# Side-chain swaps in a nanobody against YtxJ

Target, the bacillithiol system redox-active protein YtxJ from Bacteroidota: MIQWATLTDPVEVHDLTALSFEQPCLIFKHSTSCSISAIAKYRLESDWDFPAAELKPYLLDLLAHRNLSRMIAEHFDVHHESPQVLLIKGGICTYDTSHLDISVDELHECYESKF

Starting nanobody: QVQLVESGGGLVQPGRSLRLSCAASGYTYGIKLMAWYRQAPGKQRELVASIISPGLIRYADSVKGRFTISRDNGKNTVYLQMNSLKPEDTAVYYCNVNLIGYWGQGTQVTVSS

Modelled complex:
């Protein structure tokens, strides 16, 4: 069962970056008002089979923490998407992915923080 | 070979300030994280402050508001400004980069009347 650590403060982005020198970390950027993001979250939770010591999962609530989402994009040099997962190893993002087929109605809620 | 050279320690009275610096050399790949640790006699080494960038910093609770960490990426140097020093801050201070398993000699800070 996945045990999300929530990201609410820049110090936690520092801490996950530091941890990634010891074990990989995953960041999931989630929009709580977006159906596509809810589906992505459900699939991650349903399929999750990583032991906590092998991959640590972090959840970022995009609506509550837009400044943190921007900071993560700048810090890891990864273009922001919503929803998005980032895999962090050795202080850098080695893989990211996002959904591709968003309706116009969903765009207003999922991409409002686009750079 | 990586070298970590700490400096700036000394004997000071409580309430005074010190500024530590540490130059990292021989580590030519990306230094993502720079940190200060300290070790008092009979205690384990503990994190004091750690910096990735001006917006991504961790402080130990015991030093928040008194200590400021900063870095100069052009010189691969990390600094620790220590204000309002207390006797409890007495320790050998060590720097580190990217949490490597190597430590320099450290610099002694002694806060005493």
């Amino acid at each position: 069962m996945i045990q999300w650590a929530t990201l609410t403060d820049p110090v936690e982005v520092h801490d996950l970056t530091a941890l990634s020198f010891e074990q990989p970390c995953l960041i999931f950027k989630h929009s709580t008002s977006c159906s596509i993001s809810a589906i992505a979250k459900y699939r991650l939770e349903s399929d999750w089979d990583f032991p906590a010591a092998e991959l640590k999962p972090y959840l970022l609530d995009l609506l509550a923490h837009r400044n943190l989402s921007r900071m993560i994009a700048e810090h890891f040099d990864v273009h922001h998407e919503s929803p998005q997962v980032l895999l962090i190893k050795g202080g850098i993002c080695t893989y990211d992915t996002s959904h591709l087929d968003i309706s116009v109605d969903e765009l207003h809620e999922c991409y409002e923080s686009k750079f | 070979q990586v070298q970590l050279v700490e400096s700036g320690g000394g004997l000071v009275q409580p309430g005074r300030s010190l500024r530590l610096s540490c130059a990292a050399s021989g580590y030519t790949y990306g230094i993502k994280l720079m940190a200060w640790y300290r070790q008092a006699p009979g205690k384990q080494r503990e994190l004091v402050a750690s910096i990735i960038s001006p917006g991504l910093i961790r402080y130990a609770d015991s030093v928040k508001g008194r200590f400021t960490i900063s870095r100069d990426n052009g010189k691969n140097t990390v600094y620790l400004q220590m204000n309002s020093l207390k006797p409890e801050d007495t320790a050998v201070y060590y720097c580190n980069v990217n949490l490597i398993g190597y430590w320099g000699q450290g610099t002694q800070v002694t806060v005493s009347s």

The site was mostly helical: the target's Pro10 to Glu22 stretch, plus Met71 and His75, with Gly90, Gly91 and Ile92 alongside. The nanobody, numbered sequentially rather than by an antibody scheme, met it with all three binding loops. CDR1 supplied Lys32 and Leu33, CDR2 supplied Ser50, Ile52, Leu56 and Arg58, and CDR3 supplied Asn98 and Leu99.

All structures and binding effects here were computed, not measured. Each variant was compared with its parent, the best design up to that point.

## Variant 1

Ile52→Phe with Arg58→Lys gave much lower predicted affinity, and no reliable binding arrangement emerged. In the parent, Ile52 lay against the target's His14, Thr17 and His75, while Arg58 touched Val11 and His14 and formed a salt bridge with Asp15. Lysine preserved the charge, so crowding by the phenyl ring was a plausible cause, but the swaps were not separated.

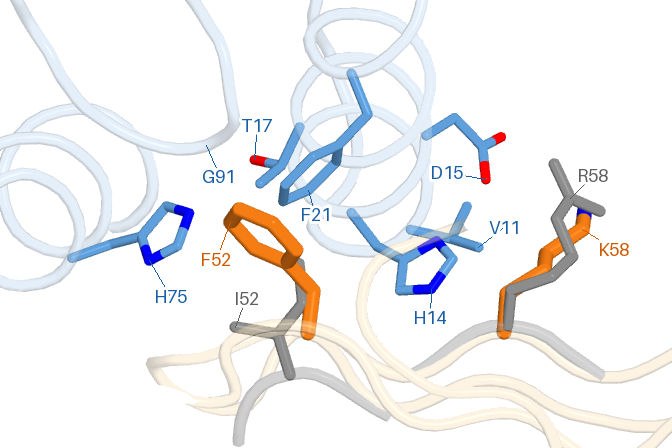
Ile52→Phe and Arg58→Lys overlaid on the parent's pose, with old side chains gray, new ones orange and target residues, including His14, Asp15 and Thr17, blue. Each close-up shows one of several predicted models, with close polar atoms joined by dashes; the text counts only contacts that most of the models share.

## Variant 2

Ile57→Thr and Asn98→Phe were expected to hurt badly, leaving the complex uncertain. Ile57 had only grazed the target's Val11 and His14, whereas Asn98 rested on Phe21. Two aromatic rings can pack well together, but there may have been no room for a second one here.

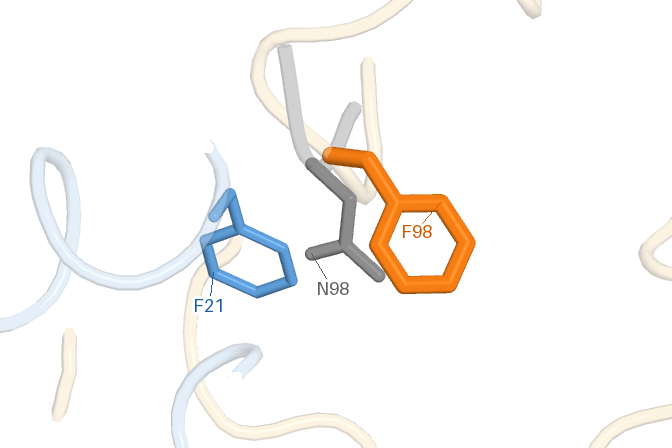
Asn98→Phe beside the target's Phe21.

## Variant 3

Predicted affinity fell sharply with Ile52→Phe and Asn98→Leu. The nanobody again had no dependable placement. Both swaps added bulk at existing contacts, one by the target's His14, Thr17 and His75, the other by Phe21. A second loss involving Phe52 strengthened the suspicion of crowding without clearing Leu98.

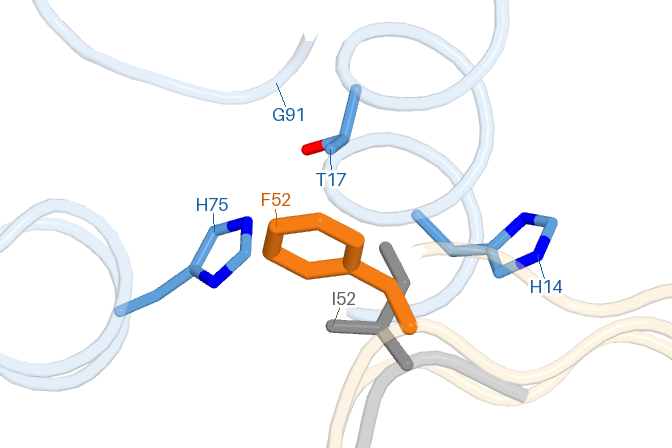
Ile52→Phe superimposed on the parent's pose, near the target's His14, Thr17 and His75.

## Variant 4

Ser50→Lys and Leu56→Gln lowered predicted affinity greatly and yielded no trustworthy complex. Ser50 had hydrogen-bonded to the target's His14, and Leu56 had nestled among Pro10, Val13, Met71 and His75. A long, charged lysine could hardly mimic serine, and glutamine brought a polar amide to a largely hydrophobic patch. Either might have been enough.

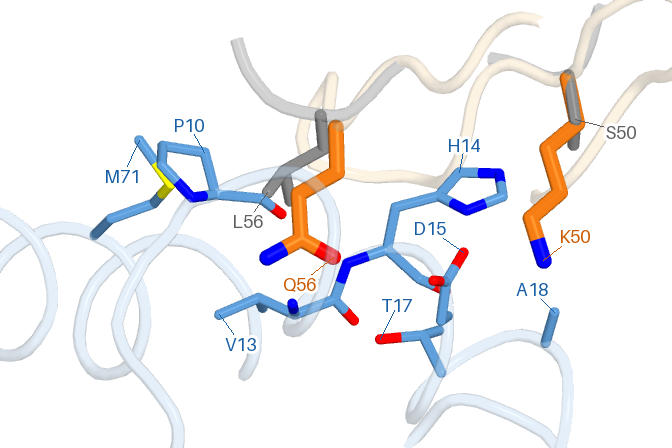
Ser50→Lys and Leu56→Gln placed on the parent's pose, with the target's Pro10, Val13, His14 and Met71.

## Variant 5

Ile51→Thr with Gly55→Asp left predicted affinity essentially unchanged. Before and after, binder residue 51 only brushed the target's His14, and residue 55 only brushed Pro10 and Met71. Such marginal contacts apparently tolerated these small polar side chains. The starting design remained the parent.

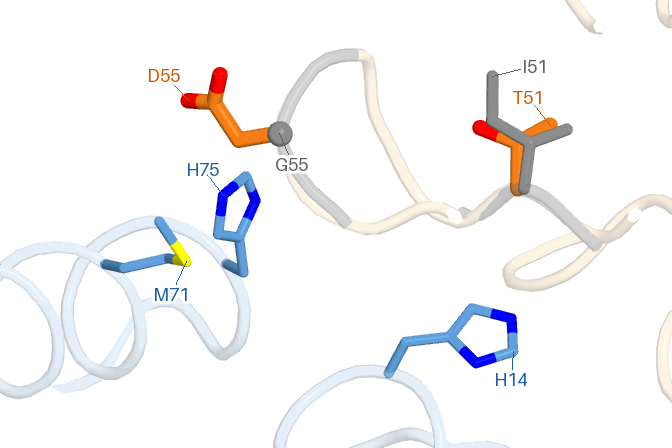
Ile51→Thr and Gly55→Asp near the target's His14, Met71 and His75.

## Variant 6

A large drop in predicted affinity followed Lys32→Ala and Asn98→Glu, and the binding arrangement became unclear. Lys32 had touched the target's Thr17, Phe21, His75 and Gly91, and hydrogen-bonded to the backbone of His75. Alanine probably offered too little surface to replace it, while glutamate put a negative charge where Asn98 had met the nonpolar Phe21 ring.

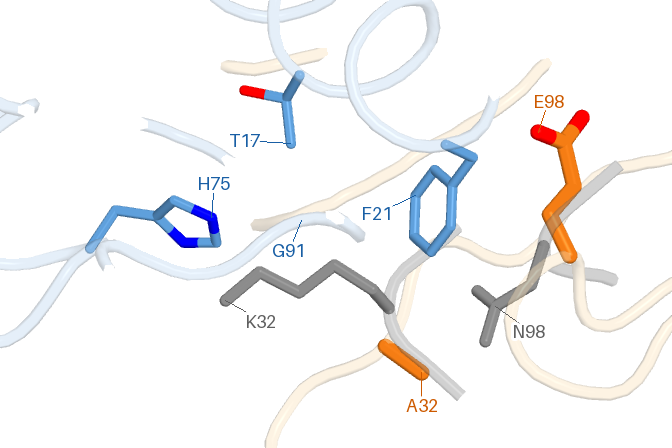
Lys32→Ala and Asn98→Glu with the target's Thr17, Phe21, His75 and Gly91.

## Variant 7

Lys32→Ile and Leu99→Lys raised predicted affinity. Ile32 gave up the Thr17 and His75 contacts, hydrogen bond included, but kept hydrophobic packing against the target's Phe21 and Gly91. Leu99 had touched only Ala18; Lys99 also reached Phe21 and formed a salt bridge with Glu22. The binder's Leu33 gained a contact with His14 as well.

Lysine's long hydrocarbon stem and charged tip seemed well matched to nonpolar residues bordered by an acid, though neither swap was tested alone. Both were carried into the new parent.

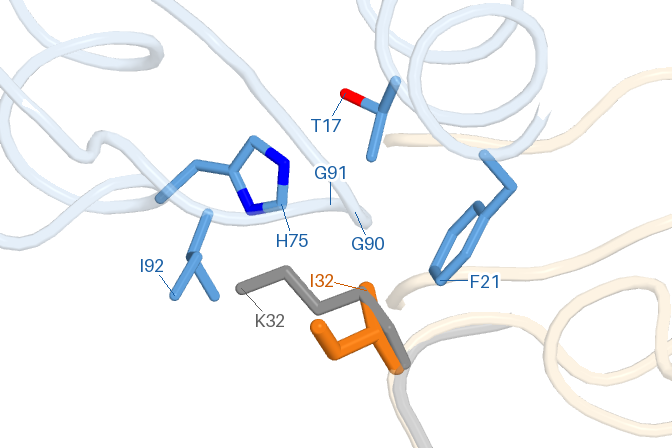
Lys32→Ile among the target's Thr17, Phe21, His75 and Gly91.

## Variant 8

With Leu33→Tyr and Ser50→Ala, predicted affinity was far lower. Tyr33 kept the contact with the target's Ala18 but traded His14 for Phe21. Ala50, lacking a hydroxyl, hardly reached His14, and the hydrogen bonds there disappeared. The binder's Leu56 picked up a His14 contact, but both swaps had loosened the hold on this histidine, which may explain the loss.

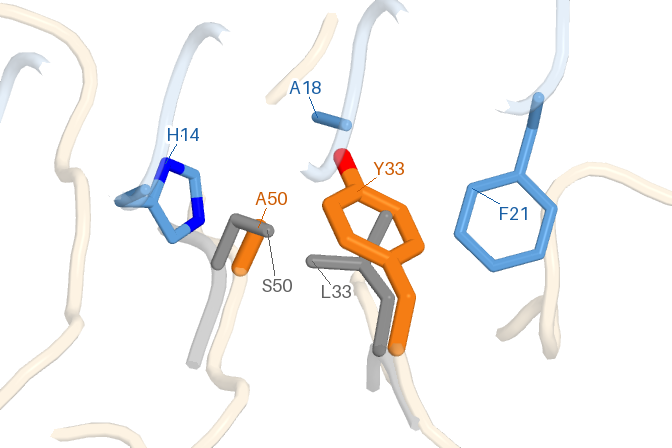
Leu33→Tyr and Ser50→Ala beside the target's His14, Ala18 and Phe21.

## Variant 9

Gly55→Asn and Arg58→Lys were expected to hurt. Asn55 stayed at the fringe of the target's Pro10 and Met71. Lys58 retained arginine's contacts with Val11, His14 and Asp15, including the salt bridge, and the binder's Leu56 gained a contact with His14. These contacts did not explain the decline. Lys58 could at least be accommodated in this parent, which pointed further toward Phe52 in variant 1.

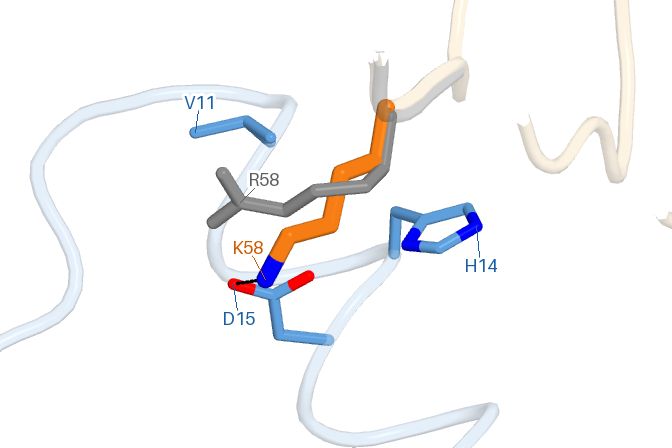
Arg58→Lys facing the target's Val11, His14 and Asp15.

## Variant 10

Arg58→Pro with Lys99→Glu sent predicted affinity steeply down, with no credible complex. The pair removed the positive partners of both the target's Asp15 and Glu22. Glu99 would probably have repelled Glu22, and proline could also have strained the CDR2 backbone.

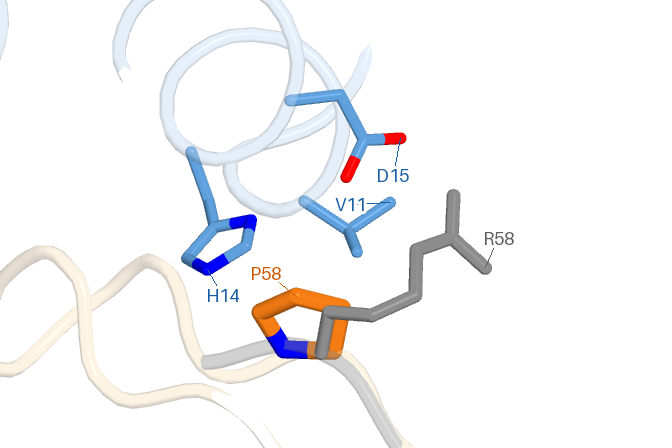
Arg58→Pro overlaid on the parent's pose, by the target's Val11, His14 and Asp15.

## Variant 11

Leu56→Tyr and Lys99→Val were expected to hurt severely, and the nanobody's position could not be established. Tyrosine may have been too large for leucine's niche among the target's Pro10, Val13, Met71 and His75. Valine could not pair with Glu22, but the starting design had docked with an uncharged Leu99, so losing that bridge seemed an incomplete explanation.

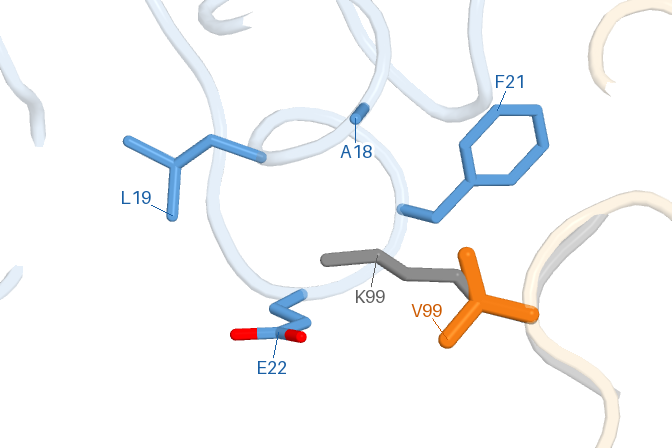
Lys99→Val set on the parent's pose, near the target's Ala18, Phe21 and Glu22.

## Variant 12

For Ile52→Tyr with Gly55→Arg, predicted affinity was much lower and the docking unresolved. In this parent, Ile52 sat against the target's His14 and Thr17, and tyrosine probably posed the same steric problem as phenylalanine. Arginine also added length and charge where Gly55 had skimmed Pro10 and Met71, and may have contributed.

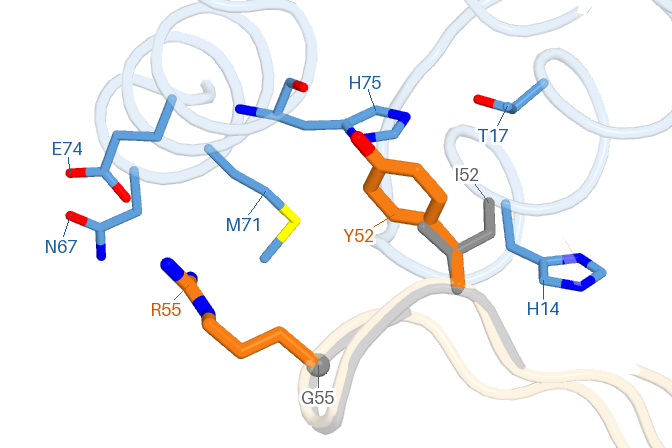
Ile52→Tyr and Gly55→Arg superimposed on the parent's pose, with the target's His14, Thr17, Met71 and Glu74.

## Variant 13

Gly55→Asn and Asn98→Ile lowered predicted affinity. Asn55 now lay against the target's Met71, and Ile98 added Ala18 to the existing Phe21 contact. However, the binder's Lys99 lost its own contact with Ala18, so Ile98 may simply have displaced its neighbor. Asn55, shared with variant 9, could also have been responsible.

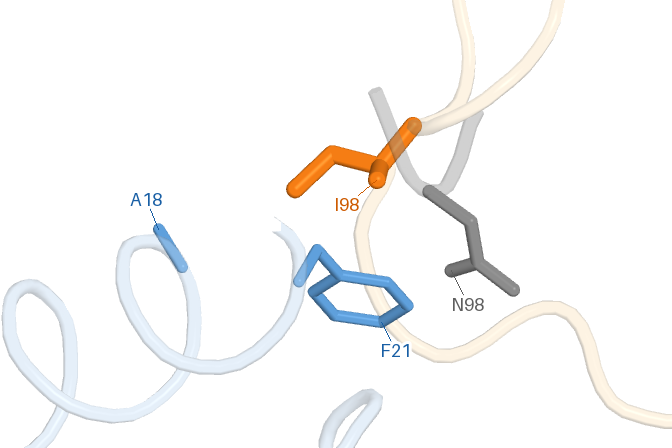
Asn98→Ile next to the target's Ala18 and Phe21.

## Variant 14

Ser50→Ile and Ile51→Lys cut predicted affinity heavily and produced no convincing complex. Like lysine and alanine before it, isoleucine lacked the hydroxyl of Ser50, which hydrogen-bonded to the target's His14. Ile51 had scarcely met His14, so any harm from lysine there may have come through the nanobody's own packing.

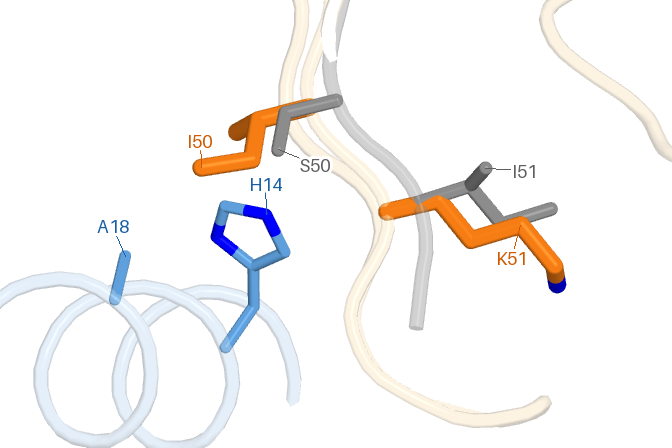
Ser50→Ile and Ile51→Lys placed on the parent's pose, by the target's His14 and Ala18.

## Variant 15

Predicted affinity was higher with Tyr29→Pro and Gly55→Leu. Neither tyrosine nor proline at CDR1 position 29 made lasting contact with the target. Leu55, however, settled against Met71, which glycine had only grazed. Leucine suits methionine's nonpolar side chain better than asparagine does, a plausible source of the gain, although proline might have helped by stiffening its loop. This variant, with both swaps, became the parent.

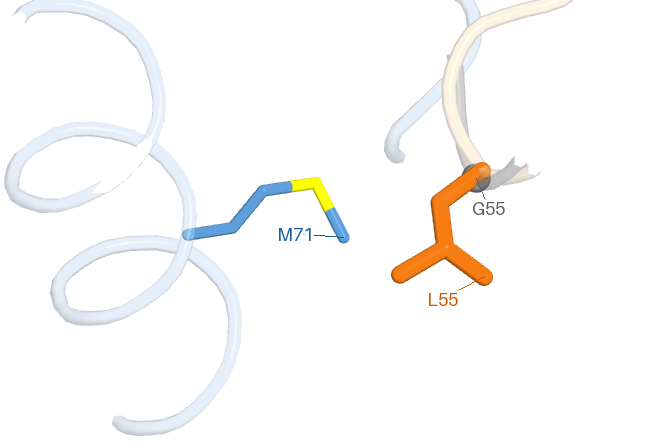
Gly55→Leu beside the target's Met71.

## Variant 16

Ile52→Asp with Leu55→Ile was expected to hurt greatly, and no firm placement was found. Aspartate replaced hydrophobic packing against the target's His14 and Thr17 with a charge that would probably be costly to bury. Isoleucine looked the milder swap, but its branching near the backbone could have disturbed the loop or the contact with Met71.

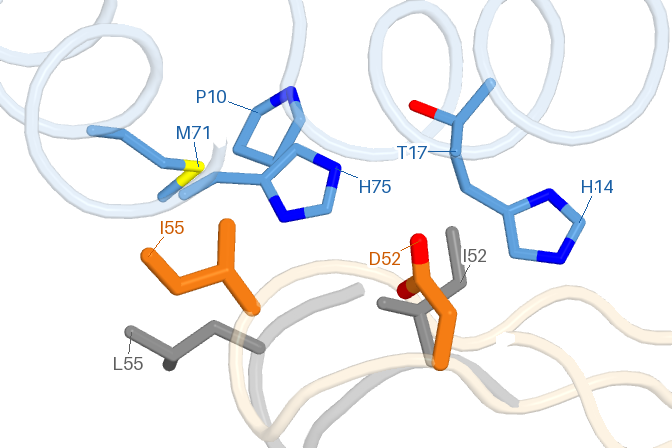
Ile52→Asp and Leu55→Ile overlaid on the parent's pose, among the target's His14, Thr17 and Met71.

## The best design and what the target favors

Variant 15 was the best overall: QVQLVESGGGLVQPGRSLRLSCAASGYTPGIILMAWYRQAPGKQRELVASIISPLLIRYADSVKGRFTISRDNGKNTVYLQMNSLKPEDTAVYYCNVNKIGYWGQGTQVTVSS

It carried Tyr29→Pro, Lys32→Ile, Gly55→Leu and Leu99→Lys. Its interface was modelled with confidence, and its predicted affinity was far higher than the starting design's.

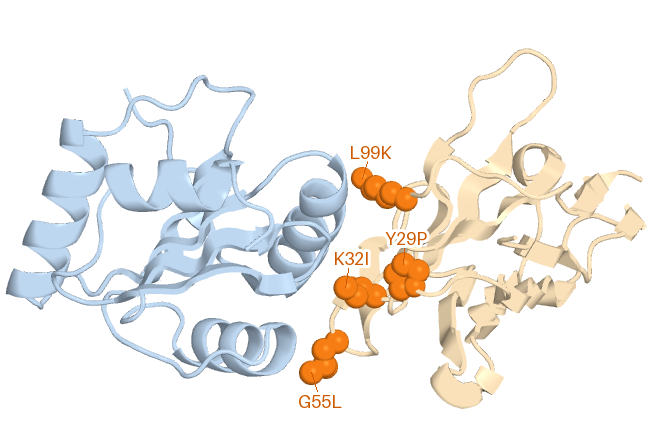
The whole final complex, with the target pale blue, the nanobody pale orange and side chains that differ from the start as orange spheres.

The predictions favored medium-sized aliphatic side chains over much of the site. The binder's Ile32 covered the target's Phe21 and Gly91, Leu33 met His14, Ala18 and Phe21, and Ile52 fitted against His14 and Thr17. Leu55 lay on Met71, and Leu56 on Pro10, Val13, Met71 and His75.

They also favored polar partners in specific places: the small hydroxyl of Ser50 for the target's His14, and positive charges from Arg58 and Lys99 for Asp15 and Glu22. Beside Phe21, no variant replacing the compact, neutral Asn98 improved on its parent.

Because swaps came in pairs, the warnings apply less certainly to single residues. The predictions argued against aromatic rings at binder positions 33, 52, 56 and 98, acids at 52, 98 and 99, and removal of the Ser50 hydroxyl or the positive charges facing Asp15 and Glu22.